# Nanobody variants against a Fur family transcriptional regulator

The target is a Fur family transcriptional regulator from Bacilli.

Target sequence: MTTFDDALNHLREENIRITPQRIAILEFLANAKTHPTAEDIYRAIAVKFPGMSVATVYNNLRLFTEIGFVKEMNYGDASSRFDFHTDPHYHAICKQCGKIADFHYPGLEDVEMAAQQLTGYTISSHRLEVYGVCPDCQKGGNN

Starting nanobody, numbered sequentially along the chain: QVQLQESGGGLVQAGGSLRLSCAASGNTSGIYSYGWYRQAPGKEREFVAAIYALDFTSYADSVKGRFTISRDNAKNTVYLQMNSLKPEDTAVYYCASGFDTYWGQGTQVTVSS

Computed backbone of the complex, before any changes:
Amino acid sequence: MTTFDDALNHLREENIRITPQRIAILEFLANAKTHPTAEDIYRAIAVKFPGMSVATVYNNLRLFTEIGFVKEMNYGDASSRFDFHTDPHYHAICKQCGKIADFHYPGLEDVEMAAQQLTGYTISSHRLEVYGVCPDCQKGGNN
Amino acid sequence: QVQLQESGGGLVQAGGSLRLSCAASGNTSGIYSYGWYRQAPGKEREFVAAIYALDFTSYADSVKGRFTISRDNAKNTVYLQMNSLKPEDTAVYYCASGFDTYWGQGTQVTVSS
């Protein structure tokens, strides 16, 4: 089952109407090799939906985030970026050019339990970002 | 990469019908949306119709009620049924996918009066 199919199932389970605009937003996210902003998504689909605003795209992304199958990421002062919340995966961020790479590392599930034990909080989630220099910037700097 | 190949264009009299086909090949996984655009001589390319996942569709106002977009997923082919054709429908018709990342070469439609 694809990430896109899982997203549609989430909408059905929440009794949320499936619309062409929502389909287009979800399909764009499913095929994105980047972590798009609401504006990126709007520019990609707006010609097909006359009268749709960037606010409509953002409101749908907020809805998907509230349901829990999309996540909103903010890296400093830049606009929020969006991605599917499907498999546990983490981000490496190049401090020189801002390039983001995904990686998966399954051994971090215990951090939530450790945090609960150490703080007494009921822990619901975590995220991890690592910062460094991407291969392209290493070639420019290290050679 | 996705390759798109249009066919079905030709010459037709006003009031007639044509069906355009767009065959998709290559790595089409994760690509559900396809669209048709057209460009008449001396004019900018304009949106005609799109089909999305679950076969939701959208149409430009100028073609609503006359054109129907559909697909056959088994053949990886998208169709544009054009009925009640008018001389102003004369254009090169392009198929696009991947949010207008991939384009076919176009097929000429000519509607004579």

All structures and effects on binding are computed estimates, and none has been tested experimentally.

## I31V, F99R and D100N

In the nanobody's CDR1, I31 grazes target E27. In CDR3, F99 rests against target E27, F28 and I45, and D100 forms a salt bridge with target K48. Is this variant likely to gain or lose affinity relative to its parent, the best design so far?

Prediction: Likely to lose affinity, so the starting design remains the parent. No reliable binding mode emerges. Arginine brings charge to a largely nonpolar patch and asparagine cannot form the salt bridge, but their effects cannot be separated.

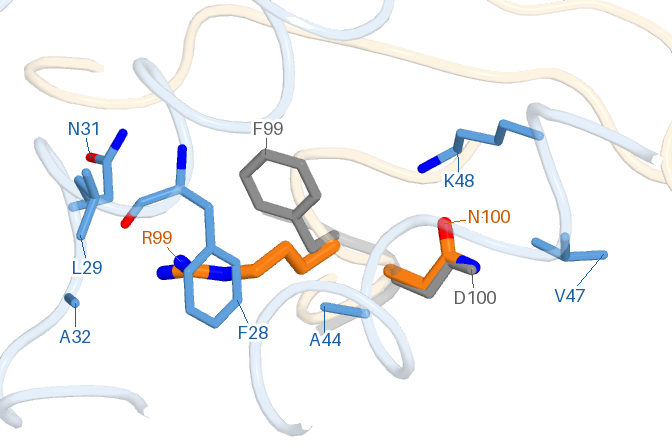
F99R and D100N overlaid on the parent's pose near target F28 and K48, with old side chains gray, new ones orange and target residues blue. In every panel, a dashed line is a polar contact in that particular model; the text goes by what most predictions agree on, which may be fewer bonds.

## I31T

I31 makes only glancing contact with target E27. Should I31T be considered a gain-of-binding variant?

Prediction: No, binding is about neutral, and the parent stays. Threonine is just as peripheral, which probably explains the tolerance, although nanobody A50 and Y52 lose contact with target K48.

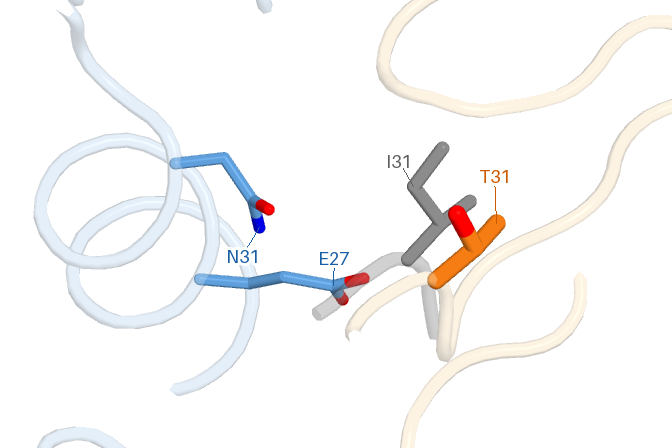
I31T beside target E27 and N31.

## D100Q

D100 pairs with the positive charge of target K48. Is there any binding benefit from D100Q?

Prediction: None. It is a liability and is dropped. The variant has no dependable pose, plausibly because a neutral amide cannot replace the charge pairing.

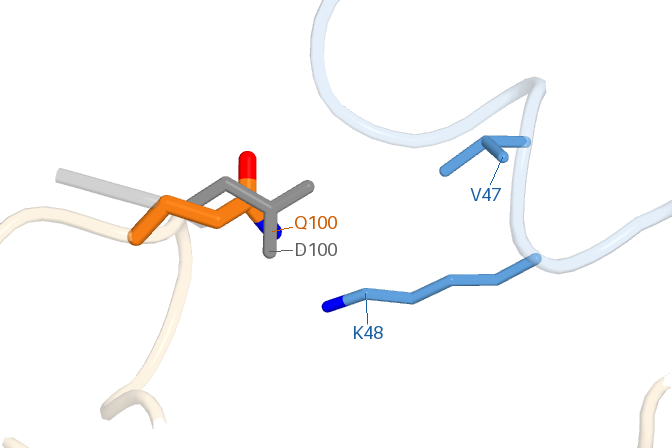
D100Q near target V47 and K48.

## S58T

S58, in CDR2, just brushes target K48. Is S58T likely to gain or lose affinity?

Prediction: Likely to gain affinity, and this variant becomes the parent. Threonine hydrogen-bonds to the backbone of target K48 and leans on F49. Its extra methyl group probably adds nonpolar contact while keeping a hydroxyl available.

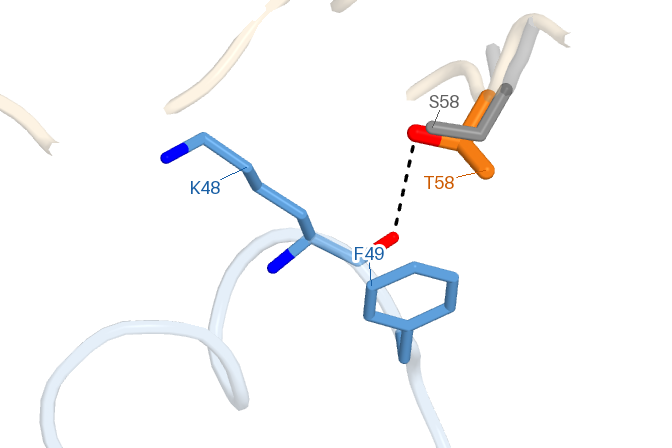
S58T beside target K48 and F49.

## G30K, I31L and T58S

In CDR1, the G30 backbone hydrogen-bonds to target N31, and I31 skims target E27. T58 engages the target's K48 backbone and F49. Is this a gain-of-binding variant?

Prediction: No, it loses binding, and the parent stays. Positions 30 and 31 keep their contacts, and nanobody F99 reaches target A24. Serine retains the hydrogen bond but loses F49, which fits a role for the methyl group, though the other replacements may contribute.

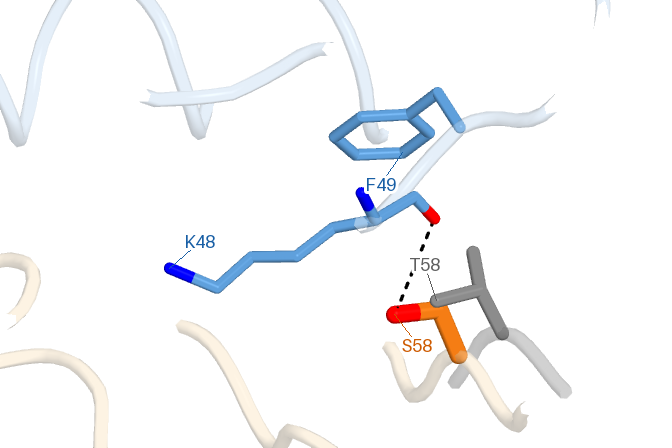
T58S beside target K48 and F49.

## F99L

F99 lies against target E27, F28 and I45. Does F99L offer any binding benefit?

Prediction: Yes, a large benefit, and it is carried forward. Leucine keeps those contacts and adds target A24. Nanobody Y37, in the framework, gains a hydrogen bond to target K48, while A50 loses touch with that lysine. Leucine may fit this helical surface better than a broad, rigid ring.

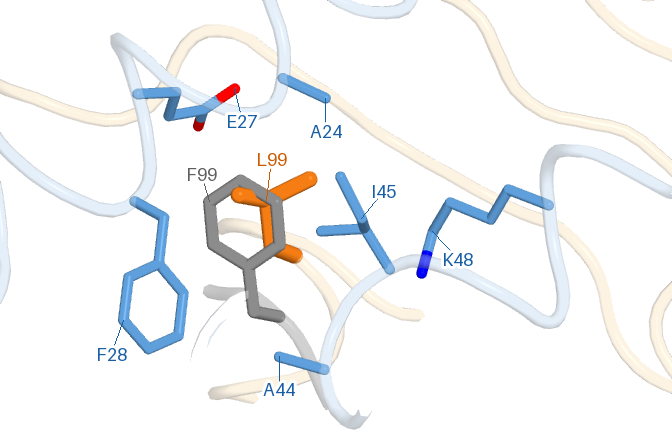
F99L among target A24, E27, F28 and I45.

## S33R

S33, in CDR1, hydrogen-bonds to target E27 through both backbone and side chain. Is S33R likely to gain or lose affinity?

Prediction: Likely to lose much affinity, so it is dropped. No credible pose is found. Although arginine complements glutamate in charge, it is probably too long for this space.

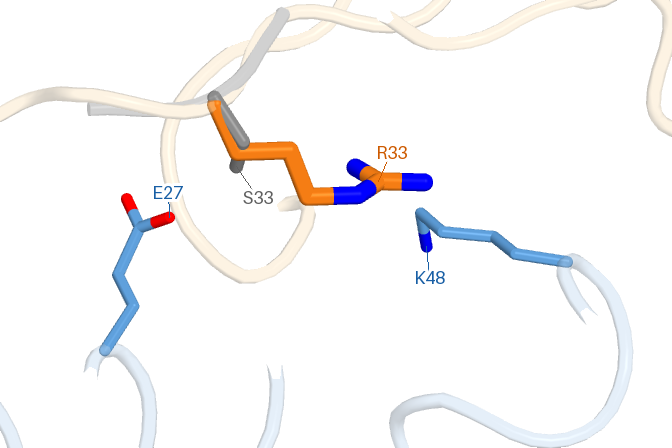
S33R overlaid on the parent's pose near target E27 and K48.

## T58W

T58 bonds to the target's K48 backbone and touches F49. Should T58W count as a gain-of-binding variant?

Prediction: No, it loses binding heavily, and the parent stays. The complex cannot be modeled with confidence. Tryptophan removes the hydroxyl and likely crowds a site suited to a small residue.

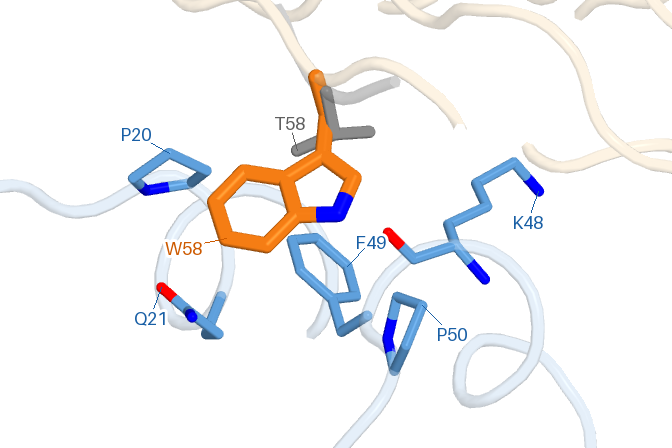
T58W near target P20, K48 and F49.

## G30N, Y32R and F56V

G30 bonds to target N31. Y32, in CDR1, contacts target F4 and E27, hydrogen-bonding to T2 and, through its backbone, to E27. F56, in CDR2, covers target I18, P20 and I23. Do these replacements bring any binding benefit?

Prediction: None. Together they are a serious liability and are dropped. The hydrogen bonds at positions 30 and 32 disappear, valine misses target I18, and the framework loses contact with target V47. A few new CDR2 contacts apparently fail to compensate, and no single replacement can be blamed.

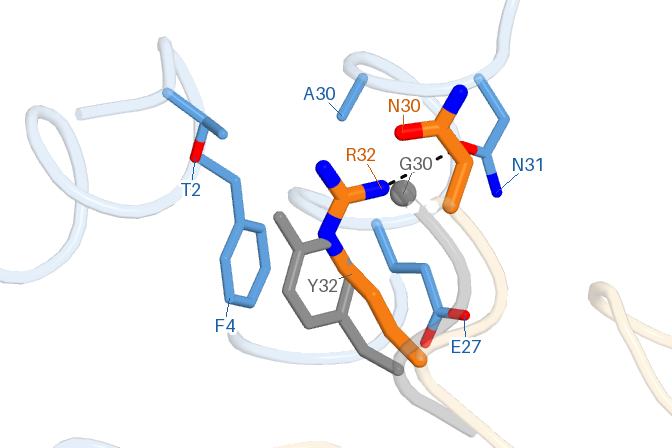
Y32R and G30N near target T2, F4, E27 and N31.

## Y32M

Y32 sets its ring against target F4 and E27 and hydrogen-bonds to T2. Is Y32M likely to gain or lose affinity?

Prediction: Likely to lose affinity, leaving the parent unchanged. Methionine keeps the F4 and E27 contacts but loses the bond to T2, and nanobody T58 loses its bond to target K48. Tyrosine's ring and hydroxyl seem to offer more than nonpolar bulk alone.

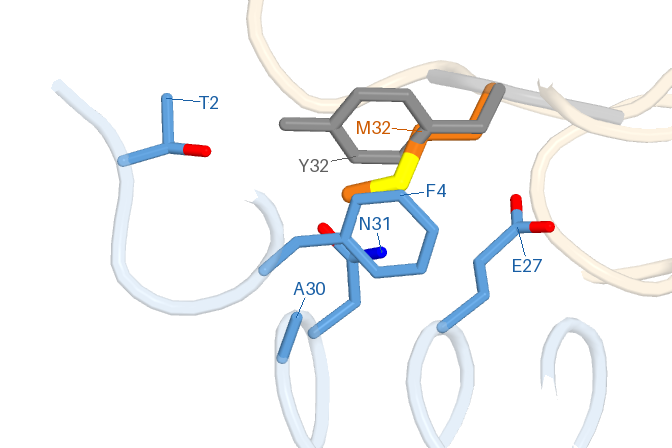
Y32M near target T2, F4 and E27.

## Y32Q, S33V and L99I

Y32 contacts target T2, F4 and E27, S33 bonds to E27, and L99 meets target A24, E27, F28 and I45. Is this a gain-of-binding variant?

Prediction: No, it loses binding sharply and is dropped. No convincing pose remains. Every replacement alters a neighbor of target E27, so that region may be disrupted, but the individual effects are unknown.

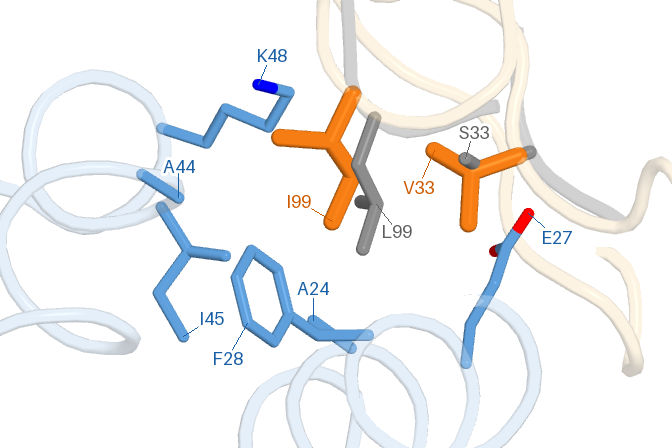
L99I and S33V overlaid on the parent's pose near target A24, E27, F28 and I45.

## D100G

D100 supplies the salt bridge to target K48. Is there any binding benefit from D100G?

Prediction: None. It is a liability, and the parent stays. Glycine makes no persistent target contact, and nanobody Y37 and Y52 also let go of K48. The nanobody's G98 backbone bonds to that lysine instead, apparently a poor substitute for a negative charge.

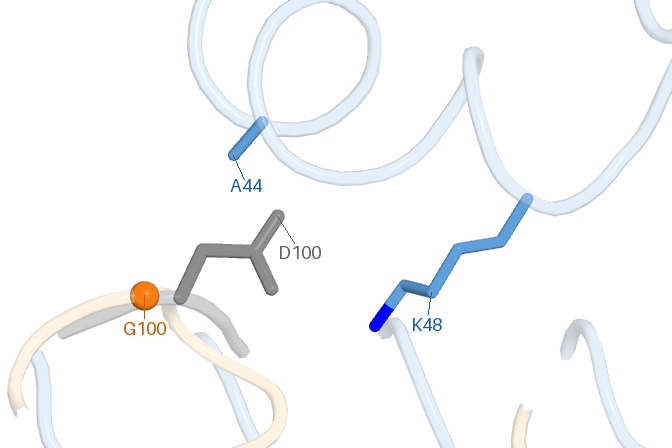
D100G near target A44 and K48.

## G98Y

G98, in CDR3, makes slight contact with target E27. Is G98Y likely to gain or lose affinity?

Prediction: Likely to lose much affinity, so it is dropped. Tyrosine reaches target N31, but nanobody L99 loses target E27 and Y37 loses target V47. The added bulk may displace a well-seated loop.

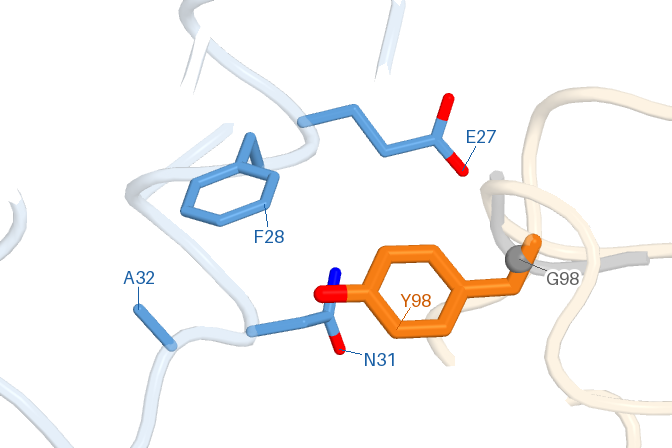
G98Y near target E27, F28 and N31.

## S33N

S33 offers both its hydroxyl and its backbone to target E27. Should S33N be considered a gain-of-binding variant?

Prediction: No, it loses binding, and the parent stays. Only the backbone bond survives, and framework F47 loses contact with target V47. The amide seems poorly placed to reproduce serine's side-chain bond.

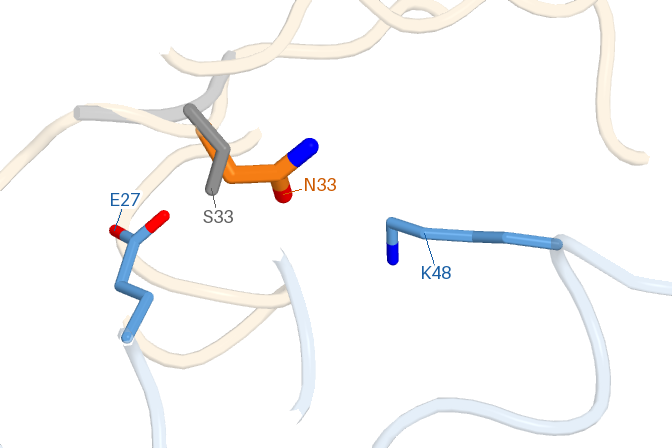
S33N near target E27 and K48.

## Y32H, L54Y and F56Y

Y32 engages target T2, F4 and E27. In CDR2, L54 touches target I18, and F56 covers I18, P20 and I23. Does this combination bring any binding benefit?

Prediction: None. It is a major liability and is dropped. Histidine loses the bond to target T2. Y54 trades target I18 for L8 and R12, hydrogen-bonding to the latter, and Y56 bonds to the I18 backbone. The new bonds may not repay the lost nonpolar contact with I18, though no replacement is isolated.

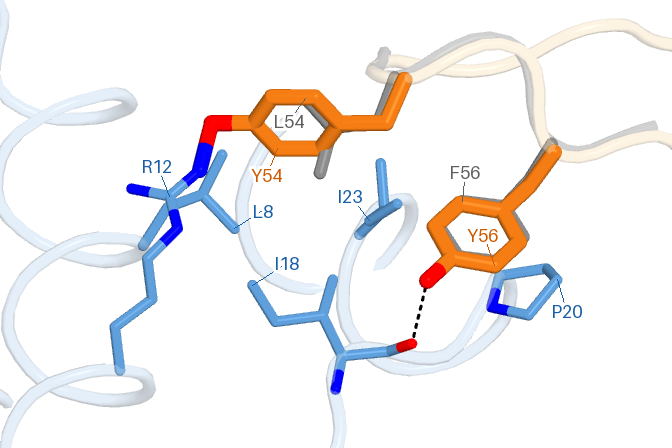
F56Y and L54Y near target L8, R12, I18, P20 and I23.

## L54F

L54 rests on target I18. Is L54F likely to gain or lose affinity?

Prediction: Likely to lose much affinity, leaving the parent unchanged. The ring adds contacts with target L8 and I23, but nanobody Y52, F56 and Y37 lose target P20, I18 and V47, respectively. An aromatic residue here probably pushes its neighbors out of place.

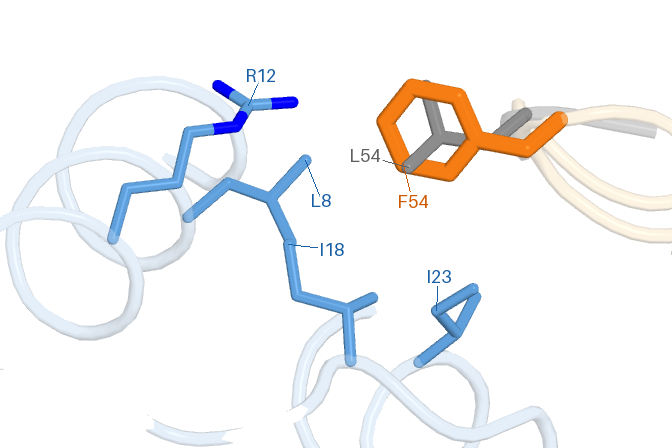
L54F among target L8, I18 and I23.

## S33D, Y52W and F56L

S33 hydrogen-bonds to target E27. Y52, in CDR2, contacts target P20, A24, K48 and F49, while F56 covers target I18, P20 and I23. Is this a gain-of-binding variant?

Prediction: Yes, it gains binding and becomes the parent. Tryptophan adds target I23, and leucine adds target T19. Nanobody T58 gains target P20 but loses its hydrogen bond, and L99 loses target A24. Aspartate gives up the bonds to E27 and sits against its like charge, normally an unfavorable arrangement. Better CDR2 packing may outweigh this, but the credit cannot be divided.

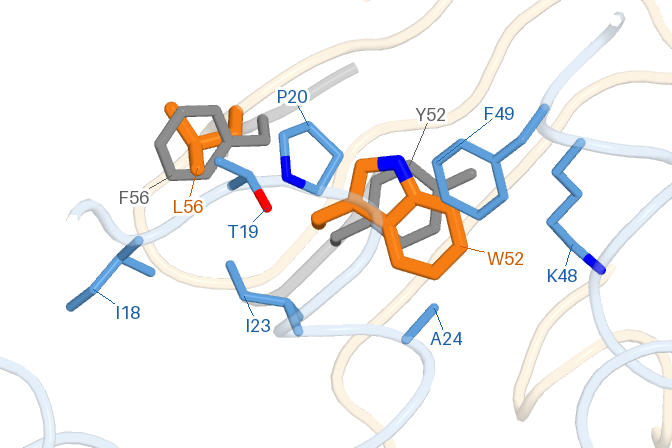
Y52W and F56L among target I18, T19, P20, I23, K48 and F49.

## L56I

L56 spans target I18, T19, P20 and I23. Is there any binding benefit from L56I?

Prediction: None. It is a liability and is dropped. Isoleucine retains only P20, while nanobody F47 loses target V47 and T58 loses target F49. Branching nearer the backbone probably shortens its reach, echoing valine's loss of I18.

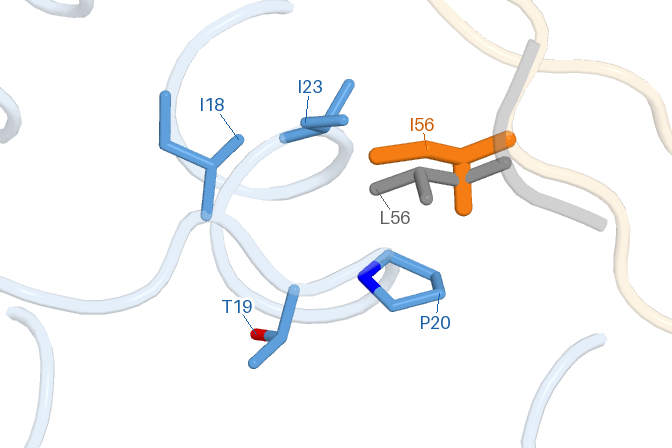
L56I near target I18, T19, P20 and I23.

## What the target wants from a binder

The best design carries S33D, Y52W, F56L, S58T and F99L. It has a confidently modeled interface and is predicted to bind far better than the starting nanobody.

Final sequence: QVQLQESGGGLVQAGGSLRLSCAASGNTSGIYDYGWYRQAPGKEREFVAAIWALDLTTYADSVKGRFTISRDNAKNTVYLQMNSLKPEDTAVYYCASGLDTYWGQGTQVTVSS

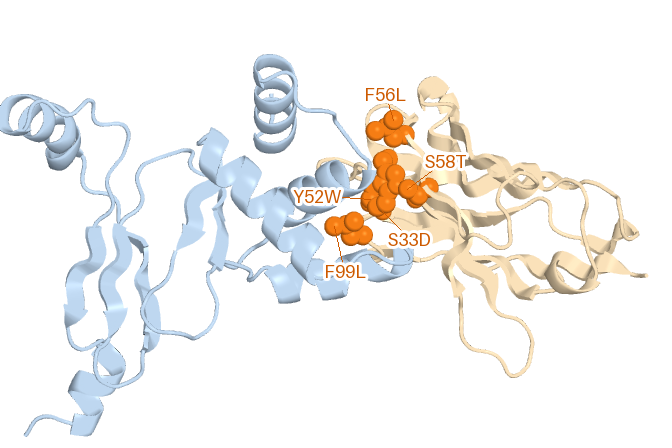
The final complex, with the target pale blue, the nanobody pale orange and side chains that differ from the start as orange spheres.

The predictions favor closely fitted nonpolar side chains. Leucine at nanobody position 99 suits the patch around target F28 and I45. W52, L54 and L56 cover the surface formed by target I18, P20 and I23, although W52 and L56 are supported only in combination with D33. Small, methyl-bearing threonine at 58 suits target F49.

They also favor an acidic residue at 100 for target K48, supported by framework Y37 and F47, and tyrosine at 32 for target T2, F4 and E27. Position 31 tolerates threonine, while the value of aspartate at 33 remains unresolved.

The modeled changes to avoid are large side chains at 33, 58 and 98, aromatics at 54, branching near the backbone at 56, and loss of either Y32 or the charge at 100.